# Substitutions in a helical minibinder against an ArsR family regulator

The surface covered by this binder had two neighbouring parts: a helical patch of proline, alanine and leucine side chains, and a set of loops rich in arginine. It belonged to a DNA-binding transcriptional regulator of the ArsR family, and the 63-residue minibinder lay across it with two helices. Every structure and binding outcome described here was predicted by computation, not measured.

Target sequence: MLRYVLNESDVASVRFGISPLCELGLSLRAINDPARFPLQLPWLRRTEAARADLDLDVLGALIDERLWTPDFLNPRPSGPLTRLDDELAALRELSPAEFERDLVAVHGRVPDVFAGPPRVAIRRLVAALEQLWAATFEPYWPRMRAVLEADVVYRGRQIAQNGLATMLNGISATVDYEGGVVTVRLRDPNERVQAIDGLGLTLVPTMFTRRGSAPVGDGPPMIMYPARGQGALWEAESVANPAAVAAVLGETRASLLAALGDPASSTELGVRFGVTASAVNQHLRVLRDAGLLVSTRSGRSVLYLRSELGSALLESRSG

Starting binder sequence: MSKELREKLKEDLEEYLKLLKKALEIVKEDMKEYGEEDDFLQEDYVVQVRRIYFAEKLIEVLS

Co-folded model of the target and the binder:
């Protein structure tokens, strides 16, 4: 159980921030225990191949079986516009004492992969994080950031309409605010009380926690909490160019086939391509009858997916 | 369709289905502990049930 004690002046020092590095560090939790992060399973599936060549010895040393990560992965962002490059630059300048302290707080010792000169270990750490980001975050970060920013906007509106106390009591089932005390119910059985006392409390939305959580150790006060809206991120894709699809009616089938790498209904495809579900159904029937799609029933809807033959057709290109 | 590629897709979906089912059980445990009215848990539940249904139907088609 963790308690952050706010005096009256501390209420003004509750701030929201977004940290790309914190998000990257917390994503190791989903990589290590996928079932605990159900909304991010499509991300894990899509990035599986890209993750095969990462420095798994270093990355594995940044997390334990309790899914605890070192606090140097949890910078306290000053706002929602924090850049990864700035956070990594700060991480490169991490003192050897801080580096070792944060690893010991998680593991009880410095892991073997980080044995030797701390400056060398820190450089290897930063390189591993850069590779992880490029492989797993960079293609998706604009969409992820949009979800996190929307959460911050939602919380700001909640404060304006209903007050700070209501907002704090609404961010997670494990976070309560009463009588000037923010309580975070952690899995760690140890009780800890920390006066905020002008240090501020930083609230950070994330897609990689199920509940309100806090950094390991006694660093500046921070709560990481589950961002609203993350559930829709992987479930729908908007049609990028509906007019182009309609104009290229002869190529519509190729576009539908390409889109059906993931399962979709004719209604979803109609929305994505800016055409009626009836028009899409005609194309889907032709593709299915040709053996290029498989289909299954989901309630009152039929979902289509590209068959093996359909995939082979897309890979077979003639110039 | 190549039988080899169909079996690979089926195997991949079976592994994914196991993970989806494990995730659903964790969501159910959280709902018992923290209450079923939590908007986040309700979203998790609906998404996982839908994904499980899709995976089961695709595996059935590939069988």
């Amino acid at each position: 159980m963790l308690r952050y004690v706010l005096n009256e002046s501390d209420v003004a020092s509750v701030r929201f921030g977004i940290s790309p590095l914190c998000e990257l560090g917390l994503s190791l939790r989903a990589i290590n225990d996928p079932a605990r992060f159900p909304l991010q399973l499509p991300w894990l599936r899509r990035t599986e191949a890209a993750r095969a060549d990462l420095d798994l010895d270093v990355l594995g040393a940044l997390i334990d079986e309790r899914l605890w990560t070192p606090d140097f992965l949890n910078p306290r962002p000053s706002g929602p516009l924090t850049r990864l490059d700035d956070e990594l630059a700060a991480l490169r300048e991490l003192s050897p004492a801080e580096f070792e302290r944060d690893l010991v707080a998680v593991h009880g010792r410095v892991p073997d992969v980080f044995a030797g000169p701390p400056r060398v270990a820190i450089r290897r750490l930063v390189a591993a994080l850069e590779q992880l980001w490029a492989a797993t975050f960079e293609p998706y970060w604009p969409r992820m950031r949009a979800v996190l920013e929307a959460d911050v906007v939602y919380r700001g509106r909640q404060i304006a309409q209903n007050g700070l106390a209501t907002m704090l009591n609404g961010i997670s089932a494990t976070v309560d605010y009463e009588g000037g005390v923010v309580t975070v119910r952690l899995r760690d059985p140890n009780e800890r009380v920390q006066a905020i006392d002008g240090l501020g409390l930083t609230l950070v939305p994330t897609m990689f926690t199920r509940r309100g959580s806090a950094p390991v150790g006694d660093g500046p006060p921070m709560i990481m909490y589950p961002a609203r809206g993350q559930g829709a991120l992987w479930e729908a894709e908007s049609v990028a160019n509906p007019a182009a699809v309609a104009a290229v009616l002869g190529e519509t089938r190729a576009s539908l086939l390409a889109a059906l790498g993931d399962p979709a209904s004719s209604t979803e495809l109609g929305v994505r391509f800016g055409v009626t579900a009836s028009a899409v159904n005609q194309h889907l029937r032709v593709l299915r009858d040709a053996g290029l799609l498989v289909s299954t029933r989901s309630g009152r809807s039929v979902l289509y997916l590209r068959s093996e033959l359909g995939s082979a057709l897309l890979e077979s290109r003639s110039g | 369709m190549s039988k080899e590629l169909r079996e690979k897709l089926k195997e991949d979906l079976e592994e994914y289905l196991k993970l989806l089912k494990k995730a659903l059980e964790i969501v159910k445990e959280d709902m018992k502990e923290y209450g079923e009215e939590d908007d986040f848990l309700q979203e998790d539940y609906v998404v996982q049930v839908r994904r499980i249904y899709f995976a089961e139907k695709l595996i059935e088609v590939l069988s």

Each mutant was made from the best design so far, called the incumbent, and compared with it. All substitutions were in the binder.

## M1N and F40Y

Binder M1 only grazed target S307 and E308, while F40, in helix 2, rested against target L39, R210, P226 and Q230. Following M1N and F40Y, the target was predicted to be bound about as well as by the incumbent, which was retained.

N1 made no lasting contact, and Y40 kept the same partners despite a shift in pose. The site appeared to tolerate a hydroxyl on the ring without rewarding it.

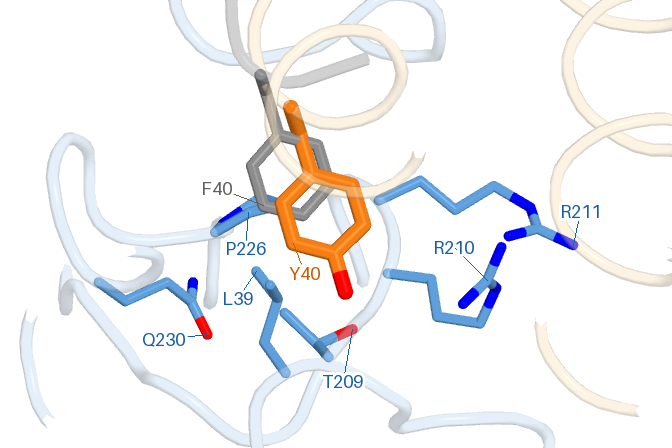
F40Y near target L39, R210, P226 and Q230, with the old side chain in gray, the new one in orange and target residues in blue. These views use one predicted model apiece and draw its polar contacts as dashes; the discussion ignores those that don't recur across predictions.

## V47R

Binder V47, in helix 2, sat against target L39 and E235. The V47R mutant, set against the incumbent, was a weaker predicted binder.

It could not be placed reliably on the target, so its contacts were unknown. A long, charged side chain may have been a poor replacement for compact valine beside a leucine.

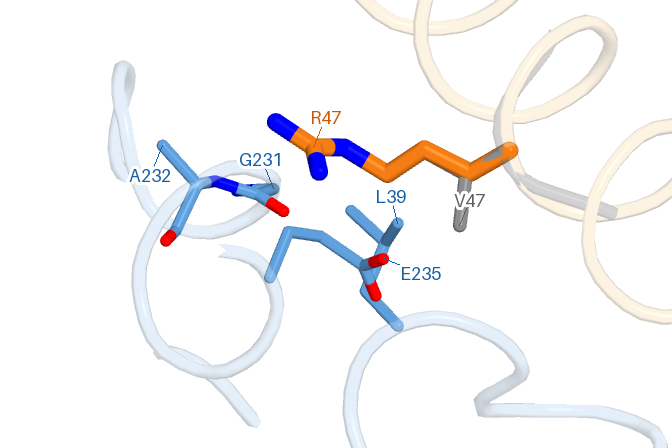
V47R laid onto the earlier design's pose, with target L39, G231, A232 and E235.

## L19E and Q48M

Binder L19, in helix 1, nestled among target P34, A35 and L41. Q48, in helix 2, touched target P38 and hydrogen-bonded to its backbone. For L19E with Q48M, the predicted outcome was a loss of affinity.

No dependable pose emerged. Glutamate would put a charge on a nonpolar patch, and the methionine side chain cannot donate a hydrogen bond, so either could have been responsible.

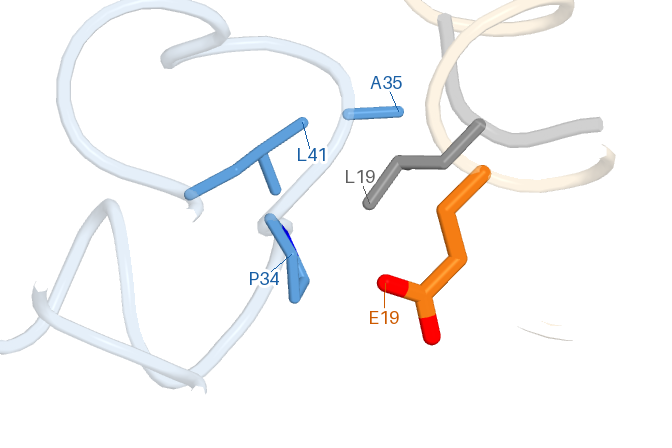
L19E with target P34, A35 and L41.

## L13E and K57A

Binder L13, in helix 1, brushed target R45, and K57, in helix 2, had no regular partner. With L13E and K57A, modelled binding rose sharply, and this mutant became the incumbent.

E13 formed a salt bridge with target R45, while A57 lightly touched target D289 and A290. The pose shifted, and binder Y34 lost contact with target A173. Pairing an acid with a nearby arginine was a plausible source of the gain, although removing the lysine may also have contributed.

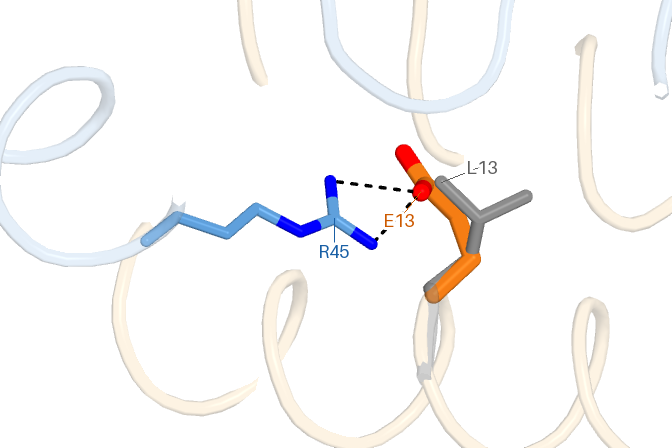
L13E and target R45, with the old binder laid onto the new pose.

## V61L

Binder V61, near the end of helix 2, made glancing contact with target V248 and V286. After V61L, the target was expected to be bound less well than by the incumbent.

L61 settled against target A244, and the pose changed. The larger side chain may have nudged the binder out of a better position, but the contacts alone did not explain the loss.

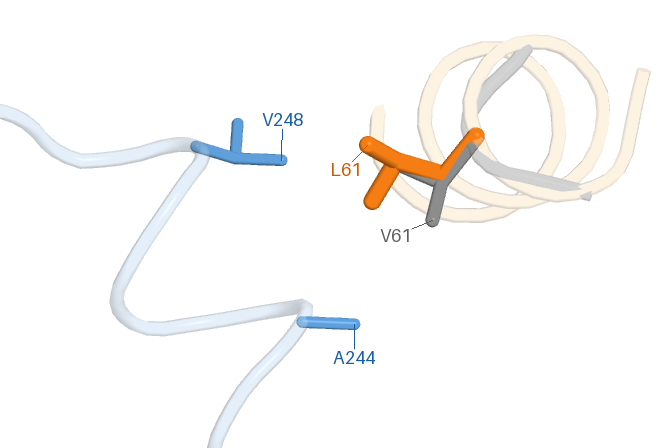
V61L near target A244 and V248, with the old binder laid onto the new pose.

## D38N and E43A

Binder D38, in the loop between the helices, skimmed target A173. E43, in helix 2, hydrogen-bonded to the backbone of target G231. The mutant carrying D38N and E43A was predicted to be a much weaker binder than the incumbent.

N38 kept the same faint contact, whereas A43 no longer engaged the target. The missing hydrogen bond was the likelier cause, though both substitutions also removed negative charge near arginine-rich loops.

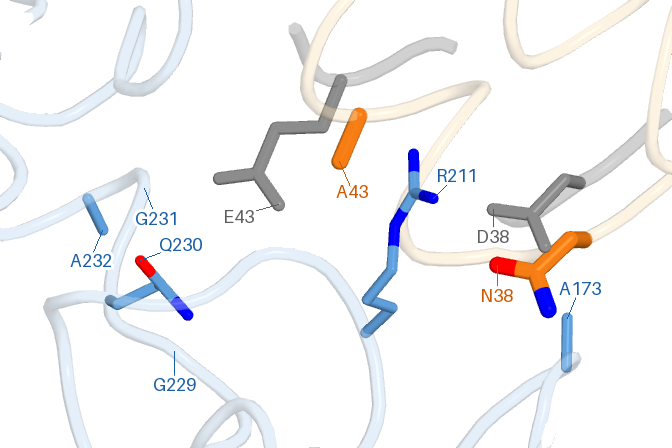
E43A and D38N with target residues including A173, R211 and G231.

## L9F and D30Q

In helix 1 of the incumbent, L9 lay against target A244, and D30 formed salt bridges with target R187 and R210. The computed result of L9F with D30Q was a large loss of affinity.

F9 still met target A244, but Q30 only grazed target R210 and R211. The pose moved, and binder R51 lost a hydrogen bond to the backbone of target L39. A neutral amide probably could not replace an acid among these arginines, although the bulk of F9 may have mattered too.

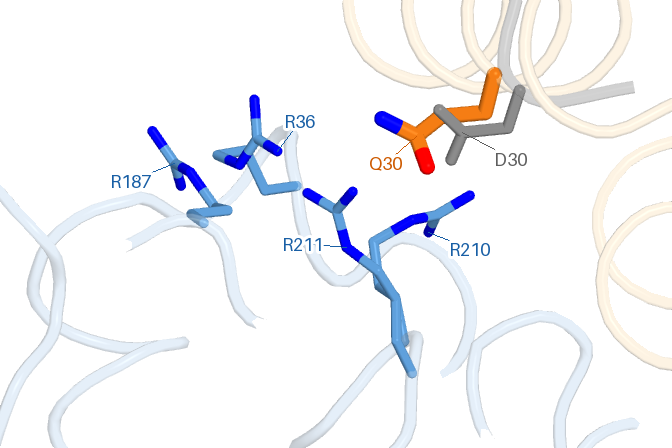
D30Q among target R36, R187, R210 and R211.

## Y16V and V27Y

Binder Y16 leaned on target L41 and R45, while V27, farther along helix 1, just reached target P38 and R210. When Y16V and V27Y were tried, binding dropped in the model.

V16 contacted target R45 but no longer L41, and Y27 merely brushed target R210. Binder R51 again lost its hydrogen bond to target L39. Valine was probably too short to cover the same surface as the ring, though the two substitutions were not separated.

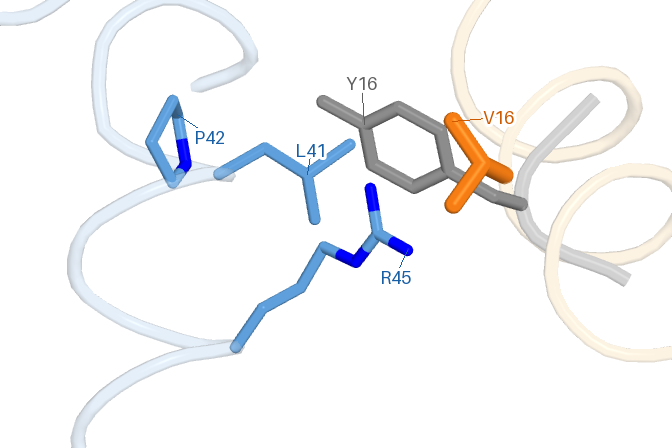
Y16V beside target L41, P42 and R45.

## D39E

Binder D39, at the beginning of helix 2, had paired with target R228 in the starting design but had no stable partner in the incumbent. Following D39E, the target was predicted to be bound better, and the substitution was carried forward.

E39 formed a salt bridge with target R228, presumably because an extra methylene gave the same charge more reach. As the pose adjusted, target L39 gained contact with binder E43 and lost it with D44, and binder D30 gave up its bridge to target R210.

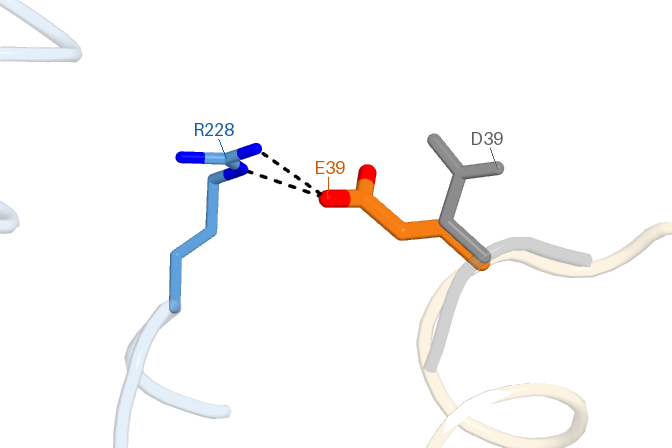
D39E and target R228, with the old binder laid onto the new pose.

## L9F and F40V

In the new incumbent, L9 made no persistent target contact, and F40 pressed against target P226 and R228. The mutant with L9F and F40V was a far weaker binder by prediction.

In a shifted pose, V40 retained only target P226, while F9 reached target A244. Contacts gained elsewhere, including the bridge from binder D30 to target R210, did not compensate. Since tyrosine had been tolerated at position 40, that site may have needed a large ring. However, L9F had now appeared in two large losses and could not be cleared.

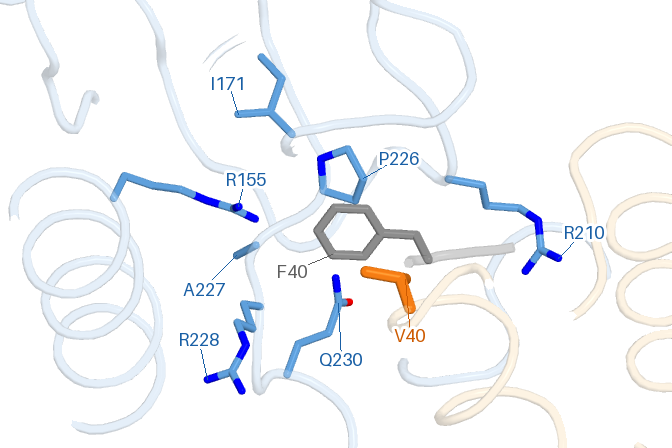
F40V with target residues including R210, P226, R228 and Q230.

## Y34D and V47R

Binder Y34, at the end of helix 1, covered target A173, T174 and R211, and V47 touched target L39. With Y34D and V47R, computed binding fell steeply.

The pose shifted, and both new residues formed salt bridges: D34 with target R211, and R47 with target E235. R47 also contacted target L39, G231 and A232, while binder E43 lost its packing against L39 and G231. The new charge pairs apparently did not repay the loss of the tyrosine's surface and the disturbance around E43.

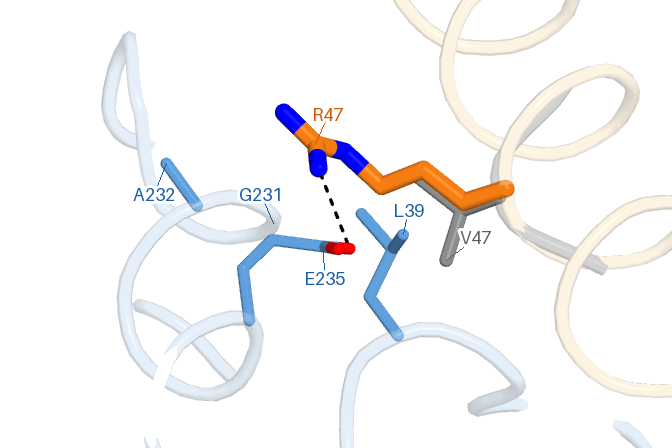
V47R near target L39, G231, A232 and E235, with the old binder laid onto the new pose.

## L19Y

Binder L19 still occupied the patch formed by target P34, A35 and L41. For L19Y alone, the prediction was a large loss of affinity.

The mutant had no trustworthy pose. The patch may have been too confined for a rigid ring with a polar tip. A preference for a medium-sized nonpolar side chain would also fit the earlier mutant containing L19E.

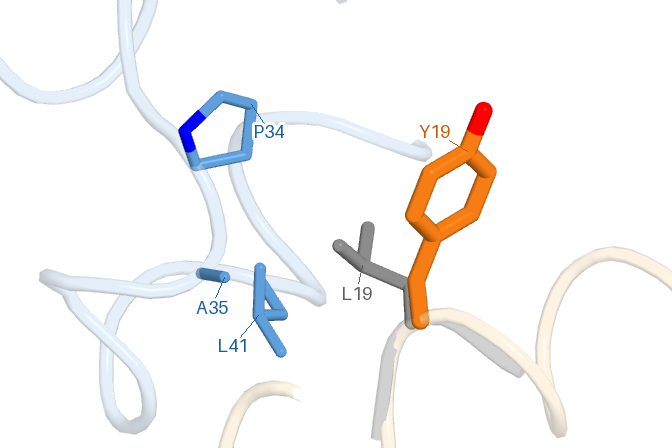
L19Y laid onto the earlier design's pose, with target P34, A35 and L41.

## A23S and D44Q

Binder A23, in helix 1, sat on target A35 and P38. D44, in helix 2, touched target P38 and formed a salt bridge with R210. After A23S and D44Q, the target was expected to be bound more tightly, and this mutant replaced the incumbent.

S23 stayed against target A35 and hydrogen-bonded to its backbone, while Q44 lay along target P38 and L39. In the altered pose, binder V27 met target P38, binder D30 regained target R210, and binder Y34 hydrogen-bonded to target R211. The small hydroxyl may have supplied an anchor, and removing the acid at position 44 may have freed R210 for D30. Neither substitution was tested alone.

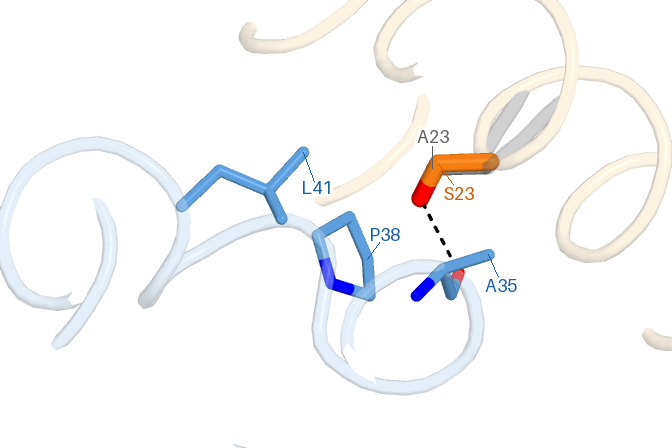
A23S near target A35, P38 and L41, with the old binder laid onto the new pose.

## Y16G and K22R

In binder helix 1, Y16 spanned target L41 and R45, and K22 touched target A35. The mutant with Y16G and K22R, set against the incumbent, was a weaker predicted binder.

R22 kept the contact with target A35, but G16 held no steady contact. Binder E13 also lost its bridge to target R45, and binder V27 left target P38. As with valine, removing the ring was the probable cause, and glycine may also have loosened the helix.

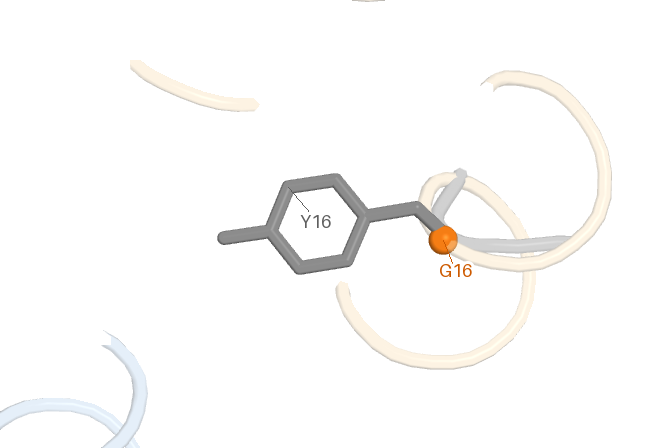
Y16G with the old binder laid onto the new pose and no target residue close enough to be drawn.

## Y34D and Q44D

Binder Y34 lay over target A173, T174 and R211 and hydrogen-bonded to that arginine, while Q44 contacted target P38 and L39. For Y34D with Q44D, the predicted outcome was reduced affinity.

D34 formed a salt bridge with target R211, and D44 formed one with R210 while still touching P38. Binder D30 traded target R211 for R187, and binder F40 lost target L39 and Q230 while gaining R228. Both mutants containing Y34D thus fared worse, suggesting that a charge pair did not replace the ring, although each carried a second substitution.

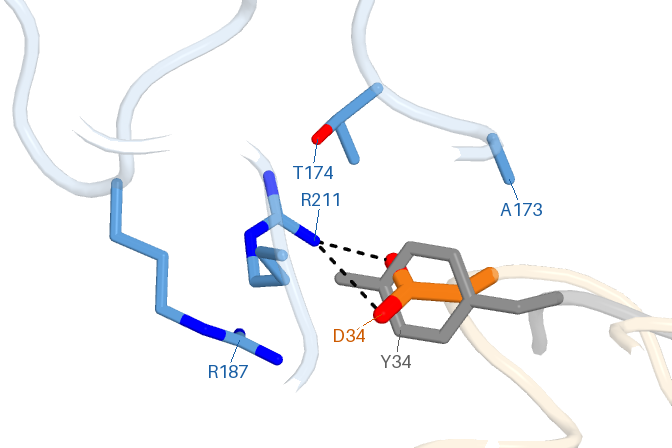
Y34D with target A173, T174, R187 and R211.

## The final design

The best design overall carried L13E, A23S, D39E, D44Q and K57A. It was predicted to bind far better than the starting design, and its interface was modelled with confidence.

Final binder sequence: MSKELREKLKEDEEEYLKLLKKSLEIVKEDMKEYGEEDEFLQEQYVVQVRRIYFAEALIEVLS

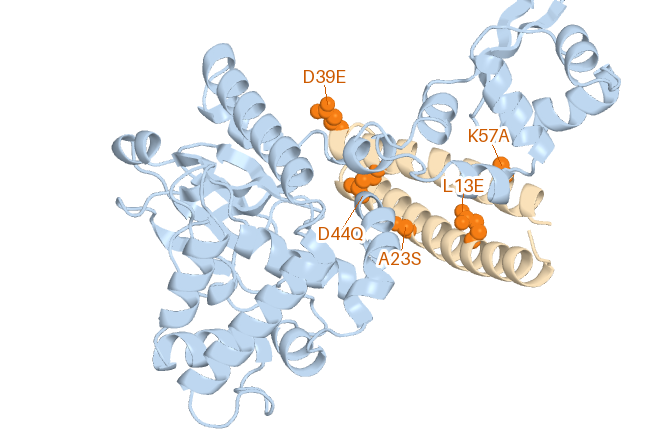
The final complex, with the target in pale blue, the binder in pale orange and side chains that differ from the start as orange spheres.

## What this target wants from a binder

On the target's helical patch, the predictions favored an aromatic ring at binder position 16, leucine at 19 and compact valine at 47. Serine at 23 and glutamine at 44 were favored as a pair. Against the loops, they favored aromatic rings at 34 and 40, and a glutamate at 43 able to reach the backbone of target G231.

Acids were favored where they met the target's arginines: binder E13 with R45, D30 with R210 and its neighbours, and E39 with R228. Among these interface positions, only 19, 39 and 47 were probed by single substitutions, so the other preferences were less certain.

The predictions argued against shrinking the aromatic residues, placing charge or a bulky ring at 19, putting arginine at 47, neutralizing 30 or 43, and enlarging 61 or possibly 9. New salt bridges accompanied predicted gains where the old side chain had contributed little, and losses where they replaced established packing.